Side-chain preferences of a minibinder against a bacterial PhnB-like protein

The target is a bacterial PhnB-like domain-containing protein, and the chain studied here may be a single domain of it. Its binding site combines a stretch of β-sheet with a short helix and the neighbouring loops, presenting aromatic and aliphatic side chains among several charged ones.

Target sequence: MSLSTTTHLNFPGTAREALTYYQSVFGGDVQITTYGELGMPPEAPDAGKVVFARLESDNGFRVMAYDIPGRDEPFTGTAGRQNGMTTTDQPFFLSVRAESLDEATEYWDRLSDGATIVEPLAASAWSAGFGMLTDRFGVTWSIDVATS

The starting design is a helical minibinder of 79 residues: DEYDFFLRRAAPILVNYAGMTLKEAVELVKRLNEKPHPLAKRVLKYALEYYEENGGSIEELIRKSGDPSIPEIIREALQ

This is the structural model for those sequences.
Amino acid sequence: MSLSTTTHLNFPGTAREALTYYQSVFGGDVQITTYGELGMPPEAPDAGKVVFARLESDNGFRVMAYDIPGRDEPFTGTAGRQNGMTTTDQPFFLSVRAESLDEATEYWDRLSDGATIVEPLAASAWSAGFGMLTDRFGVTWSIDVATS
Amino acid sequence: DEYDFFLRRAAPILVNYAGMTLKEAVELVKRLNEKPHPLAKRVLKYALEYYEENGGSIEELIRKSGDPSIPEIIREALQ
């Protein structure tokens, strides 16, 4: 039995930068194929753009990505929290569950560089740790601590 | 496989950048065939299909390229 699922992220020319960044946060192996590697001349504006990329680790963390052809406009993300509820115009965000607050804090500190904080990472009476942010590429993440 | 989806979307981009004249198509075929990346040869099939769907003639490309390597390159890509 081998059903699996993988998120595909769309970027406006920043897929290499984004996946390299996520690799520095979560580990894993990144594979990137560009238009230039497939034969586009190196002086072409899209030669460095990503046709297909994958970040995959042995621990099961994996994402795929590409650069949307013809798009250069950054994604800003539109997630927030109000009265304890998440507000967003996106039908998804990525969730990461760590085994401890110390581990969650390590991911959080690395992922928060240039990010917009939606909910600061903190323990509470109801959770050993929860935080939410939109990273500098416009991808929204939640990080929480597993309950044992 | 997972590459097929992305290569099919890349092929129009490669063709549209190169252009649709006979000379431009010959240059594209040679560039894609010369790249060492294994997916470059694979995407050539989809590029030729897009070229033909959009008014190009693979038959003329084979017949009138002026380069004796072009017919074999195309034949191998379309297998």

All structures and binding outcomes described here come from computation, and none has been measured.

In the starting complex, the binder's first helix runs from the target's sheet, around Phe52 and Tyr66, to the target's Tyr35 and Met40. The binder's second helix and the loop after it lie beside target residues Gly36 to Gly39. Each mutant is made from the running best, initially this starting design, and compared with it.

The first mutant, Y3F/L14S/V43A, has far lower predicted affinity and is set aside. Originally, binder Tyr3 rests on target Phe52, binder Leu14 lies against target Tyr35 and Met40, and binder Val43, in the third helix, grazes target Leu38. The mutant cannot be placed reliably on the target. Replacing leucine with a small polar serine plausibly costs hydrophobic packing, but the effects of the three swaps cannot be separated.

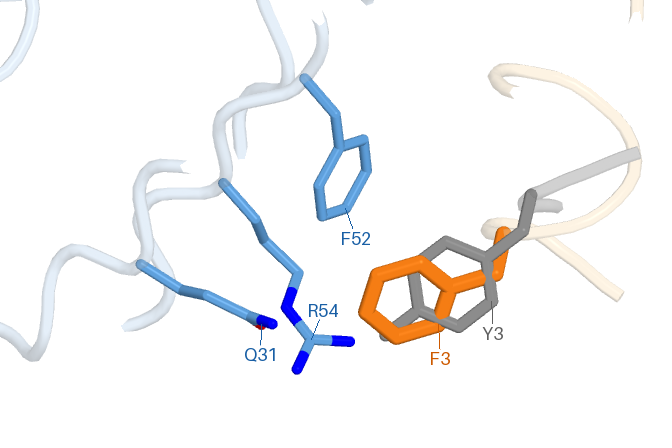
The Y3F swap is shown with the old side chain in gray, the new one in orange, and target Gln31, Phe52 and Arg54 in blue. The close-ups each come from a single predicted structure, whose polar contacts are dashed; some don't hold up in repeat predictions, and the text doesn't count them.

With I13L, in the first helix, predicted affinity is essentially unchanged. The leucine keeps the isoleucine's contacts with target Tyr35 and Pro69 and also reaches Met40 and Asp46, while binder Ala10 loses touch with target Val51. Either aliphatic shape seems to suit this surface, and the running best retains Ile13.

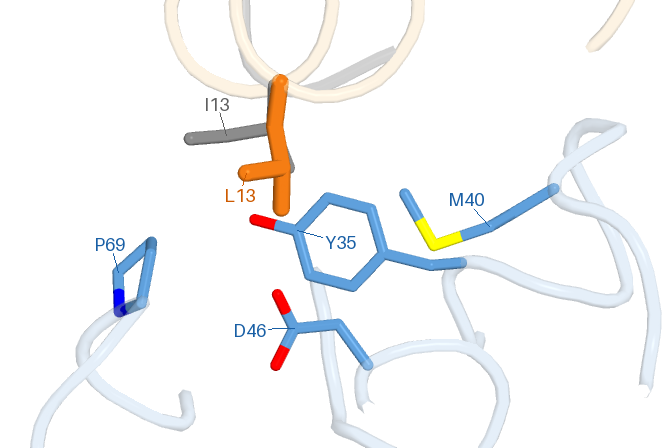
The I13L swap appears with target Tyr35, Met40, Asp46 and Pro69.

The predicted effect of L32A, in the second helix, is strongly negative. Binder Leu32 only brushes target Leu38 and Gly39, yet the alanine mutant has no dependable binding orientation. So light a contact does not explain the loss. The leucine, which is kept, may instead help hold the binder's helices in position.

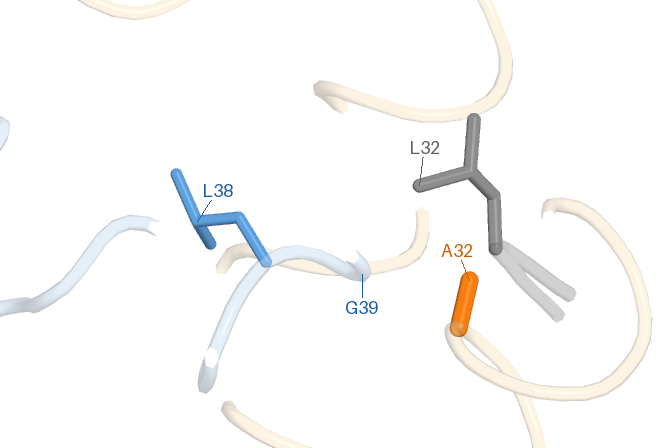
The L32A swap is drawn beside target Leu38 and Gly39.

For H37L, in the loop after the second helix, predicted affinity decreases sharply. Binder His37 sits against target Thr33 and Glu37, whereas the mutant complex is too uncertain for contacts to be assigned. A hydroxyl and a carboxylate are probably better neighbours for a polar imidazole than for a hydrocarbon side chain. The histidine stays.

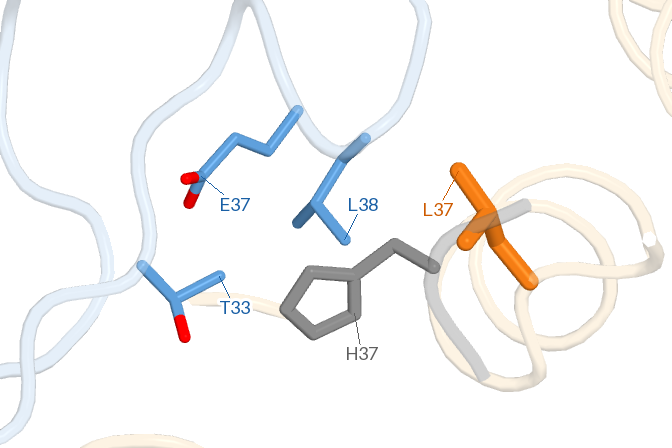
The H37L mutant is overlaid on the earlier design's pose, with target Thr33, Glu37 and Leu38.

E2K, near the binder's amino terminus, gives lower predicted affinity and is not adopted. The original glutamate forms a salt bridge with target Arg54, and with lysine no well-defined complex emerges. A likely cause is the positive charge introduced beside that arginine, turning attraction into repulsion.

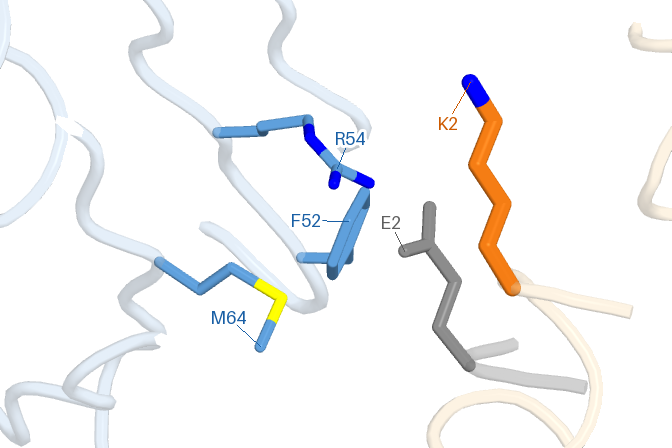
The E2K swap is shown with target Phe52, Arg54 and Met64.

When the second helix carries L32F, the predicted effect is negative. The leucine's glancing contact with target Leu38 and Gly39 gives way to an uncertain placement of the whole binder. Taken with the alanine result, this suggests that the position needs a medium-sized aliphatic side chain, a rigid ring being too bulky. The running best is unchanged.

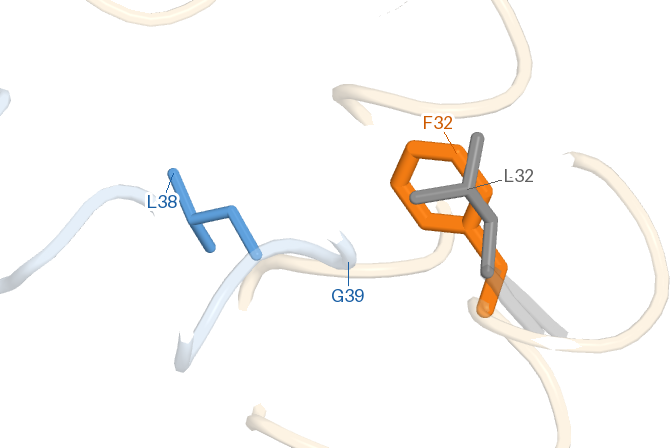
Target Leu38 and Gly39 accompany the L32F swap.

The loop swap K35S leaves predicted affinity about level. Binder Lys35 hydrogen bonds to the backbone of target Gly36 and leans on Gly39, while serine bonds to the backbone of target Glu37 instead. Elsewhere, binder Leu7 gains target Phe52, but binder Phe6 and Arg9 lose target Tyr66. The lysine's length and charge appear dispensable, although the swap is not carried forward.

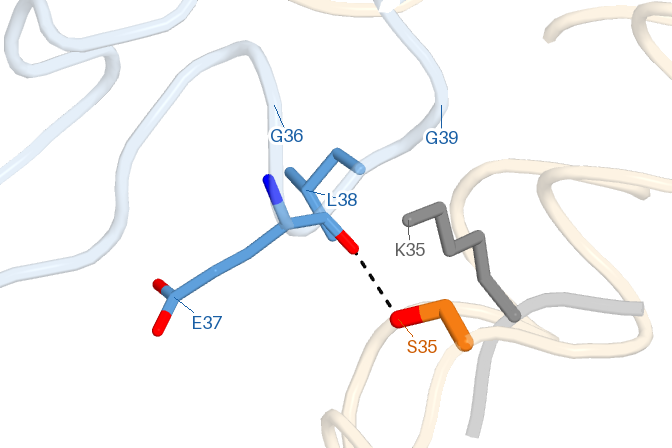
The K35S swap is seen alongside target Gly36, Glu37, Leu38 and Gly39.

L39W, in the third helix, has a neutral predicted effect and is not retained. Leucine only skims target Thr33 and Leu38, whereas tryptophan settles against Thr33 and Phe52. The larger ring fits, but its added contact brings no evident benefit.

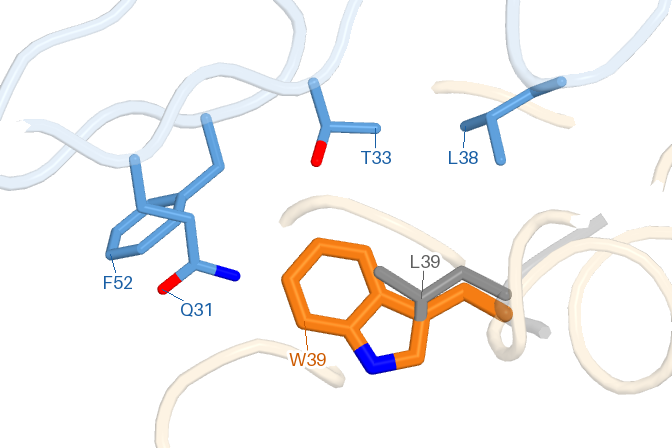
The L39W swap is drawn with target Gln31, Thr33, Leu38 and Phe52.

With L14F, in the first helix, predicted affinity increases, and this mutant becomes the running best. Phenylalanine preserves the leucine's contacts with target Tyr35 and Met40 and extends to Leu38 and Gly39. Nearby, binder Ala10 gains target Tyr35, although binder Arg31 and Lys35 give up their hydrogen bonds to the target backbone. The broad ring probably fills this hydrophobic patch well enough to outweigh those losses.

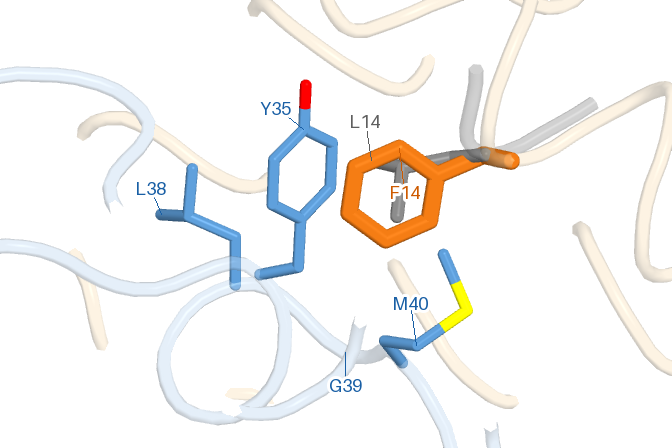
The L14F swap appears among target Tyr35, Leu38, Gly39 and Met40.

Adding F6Y to the first helix makes little difference to predicted affinity. Binder Phe6 already covers target His8, Val51, Phe52 and Tyr66 on the sheet. Tyrosine keeps these, reaches target Met64 and Ala65, and hydrogen bonds to His8. The new bond may only repay the cost of removing water from the hydroxyl. The swap is not adopted from this mutant.

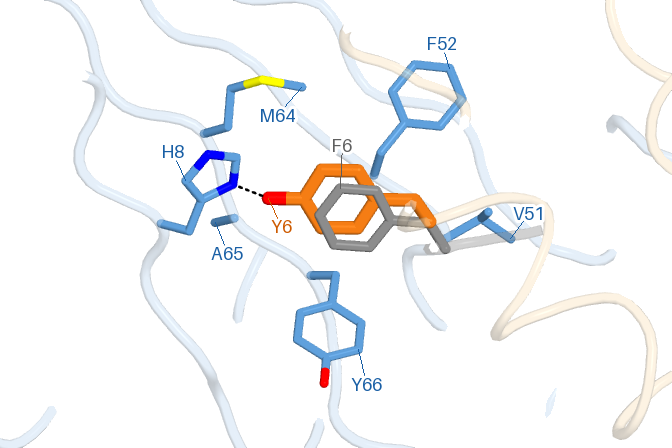
The F6Y swap is shown with target His8, Val51, Phe52, Met64, Ala65 and Tyr66.

Predicted affinity is much lower for F14I. Isoleucine still touches target Leu38 and Met40 but loses the ring's contacts with Tyr35 and Gly39, and binder Phe5 parts from target Tyr66. Hydrophobicity alone seems insufficient here, since a shorter, β-branched side chain does not span the patch. The binder keeps Phe14.

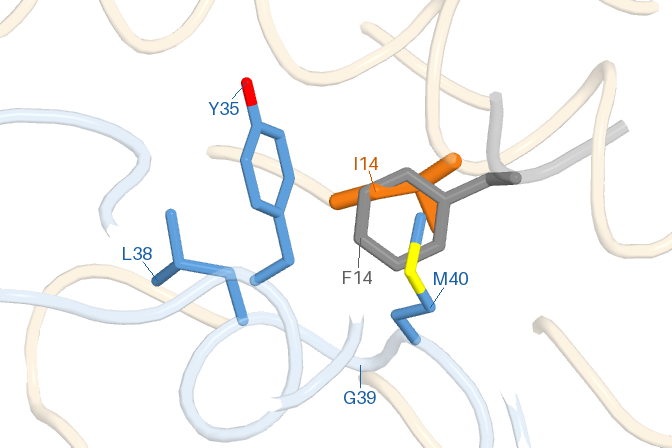
Target Tyr35, Leu38, Gly39 and Met40 are drawn around the F14I swap.

The E2L mutant roughly matches the running best in predicted affinity and does not replace it. The salt bridge to target Arg54 is exchanged for nonpolar contact with target Met64. That bridge therefore looks replaceable, which supports the inference that the earlier lysine suffers from its positive charge.

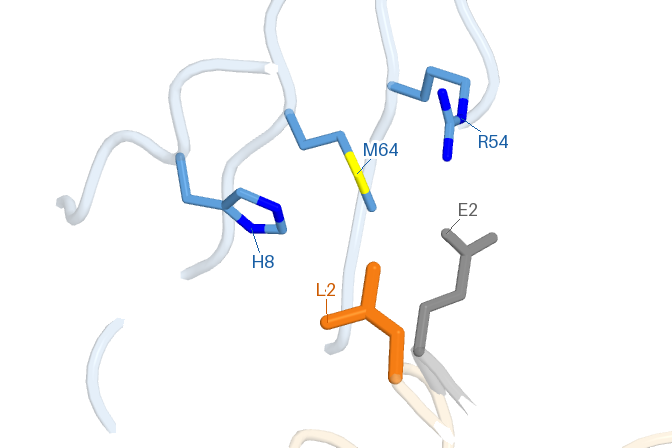
The E2L swap appears with target His8, Arg54 and Met64.

K35D produces a large decrease in predicted affinity and is discarded. Like lysine, the aspartate lies against target Leu38 and Gly39, and it even adds a hydrogen bond to the Gly39 backbone. However, binder Phe14 and Arg31 both lose contact with that glycine. Since serine is tolerated in the starting design, the likely problem is the new negative charge near target Glu37.

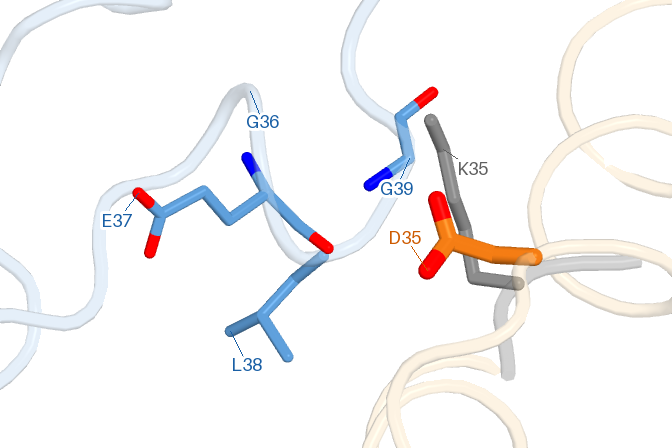
The K35D swap is drawn beside target Gly36, Glu37, Leu38 and Gly39.

For L32I the predicted effect is positive, and the swap joins L14F in the running best. Leucine in this background rests on target Gly39, while isoleucine makes only faint contact with Leu38 and Gly39. The gains arise in the following loop, where binder Lys35 meets target Glu37 and binder His37 hydrogen bonds to target Thr33. Unlike alanine or phenylalanine, isoleucine preserves the leucine's volume, and its different branching may position that loop more favorably.

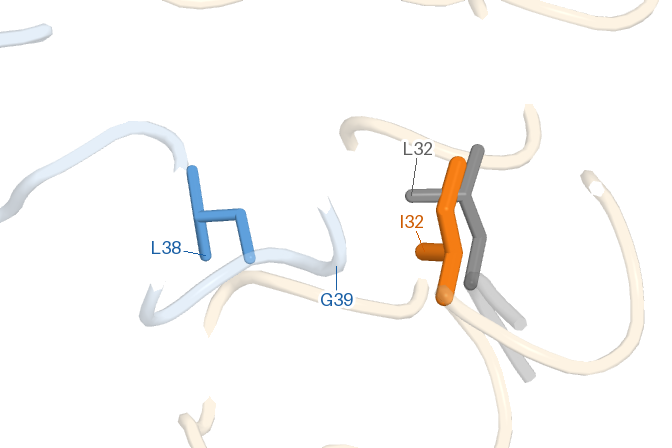
The L32I swap is shown next to target Leu38 and Gly39.

The first-helix mutant F6Y/R9N/I13V has higher predicted affinity, and all three swaps are carried forward. Binder Tyr6 again adds a hydrogen bond to target His8 and contacts with Met64 and Ala65. Binder Asn9 lightly touches target Tyr35, Tyr66 and Pro69, where arginine grazes only Pro69, and binder Val13 keeps the isoleucine's contacts with target Tyr35, Asp46 and Pro69. In addition, binder Glu2 gains a salt bridge to target Arg62, and binder Phe5 meets target Tyr66. F6Y alone is neutral in an earlier background, so the gain may depend on the other swaps or on the combination.

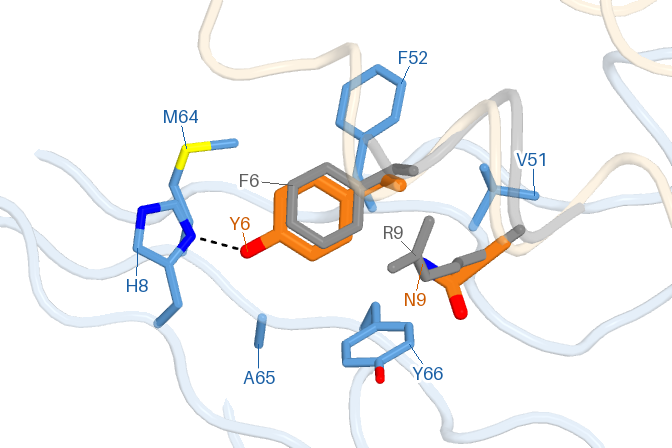
The F6Y and R9N swaps are shown with target His8, Val51, Phe52, Met64, Ala65 and Tyr66.

With F14R, predicted affinity decreases steeply, so the phenylalanine remains. Arginine makes no lasting contact with the target, abandoning Tyr35, Leu38, Gly39 and Met40, and binder Ala10 also loses target Tyr35 and Val51. The charged group presumably prefers water to this largely nonpolar patch.

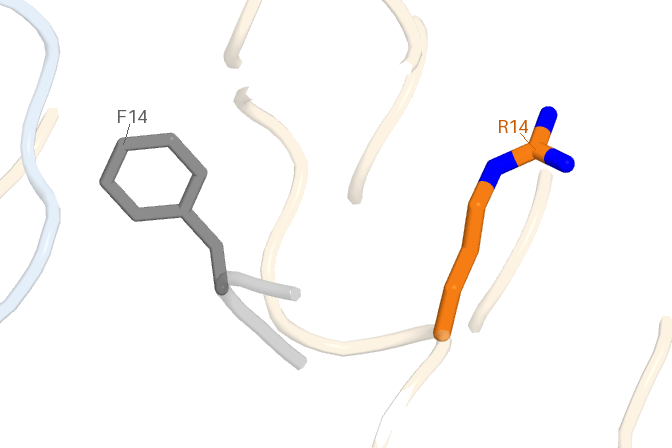
The F14R swap is shown with the old binder overlaid on the new pose and no target residue near enough to draw.

Predicted affinity holds steady for L39K, which is not kept. Both leucine and lysine lie against target Phe52, the lysine probably through its hydrocarbon stem. The salt bridge between binder Glu2 and target Arg62 disappears without apparent cost. Together with the tryptophan result, this suggests a permissive, partly exposed position.

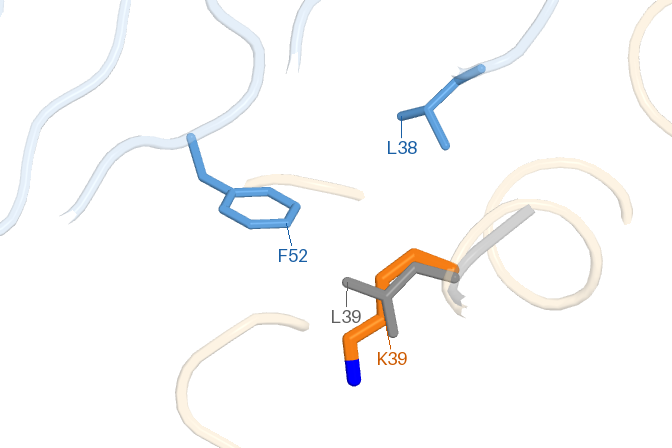
The L39K swap appears beside target Leu38 and Phe52.

E60D, in the fourth helix, has no appreciable predicted effect and is not adopted. Neither side chain engages the target consistently, and shortening an acid away from the interface would be expected to matter little.

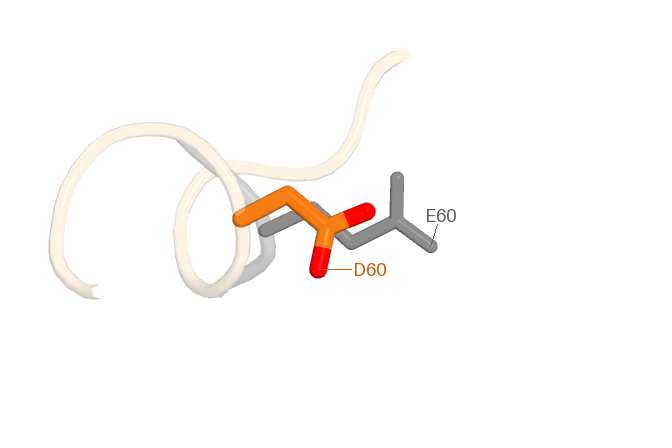
The E60D swap is shown with no target residue close enough to include.

The overall best design carries F6Y/R9N/I13V/L14F/L32I, with a confidently modelled interface and far higher predicted affinity than the start. Its sequence is: DEYDFYLRNAAPVFVNYAGMTLKEAVELVKRINEKPHPLAKRVLKYALEYYEENGGSIEELIRKSGDPSIPEIIREALQ

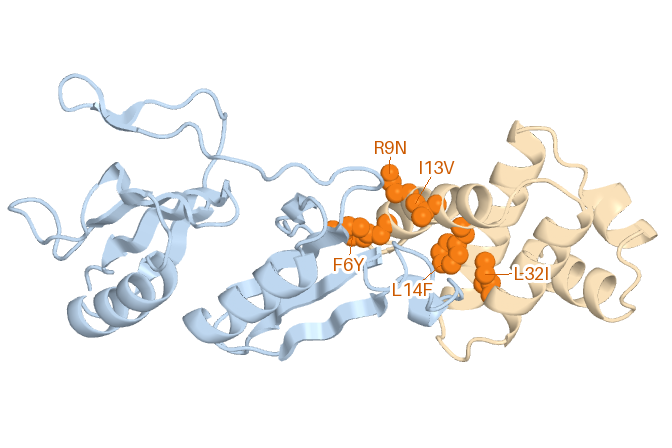
The whole final complex shows the target in pale blue and the binder in pale orange, with side chains that differ from the start as orange spheres.

Against this target, the predictions favor a first helix that lays aromatic rings on two patches. The clearest preference is for phenylalanine at binder position 14, spanning target Tyr35, Leu38, Gly39 and Met40. At binder position 6, either phenylalanine or tyrosine covers the target's sheet around His8, Phe52 and Tyr66. An aliphatic residue suits position 13, and binder Tyr3, Phe5, Ala10 and Tyr17 complete this face, although their individual contributions are not isolated.

Beside that helix, the predictions favor a medium-sized aliphatic residue at binder position 32, preferably isoleucine, and histidine at 37 against target Thr33. Binder position 39 accepts varied chemistry, and position 2 takes glutamate or leucine. They disfavor isoleucine or arginine at binder position 14, alanine or phenylalanine at 32, leucine at 37, and charges that match nearby target charges, namely lysine at 2 near target Arg54 and aspartate at 35 near target Glu37.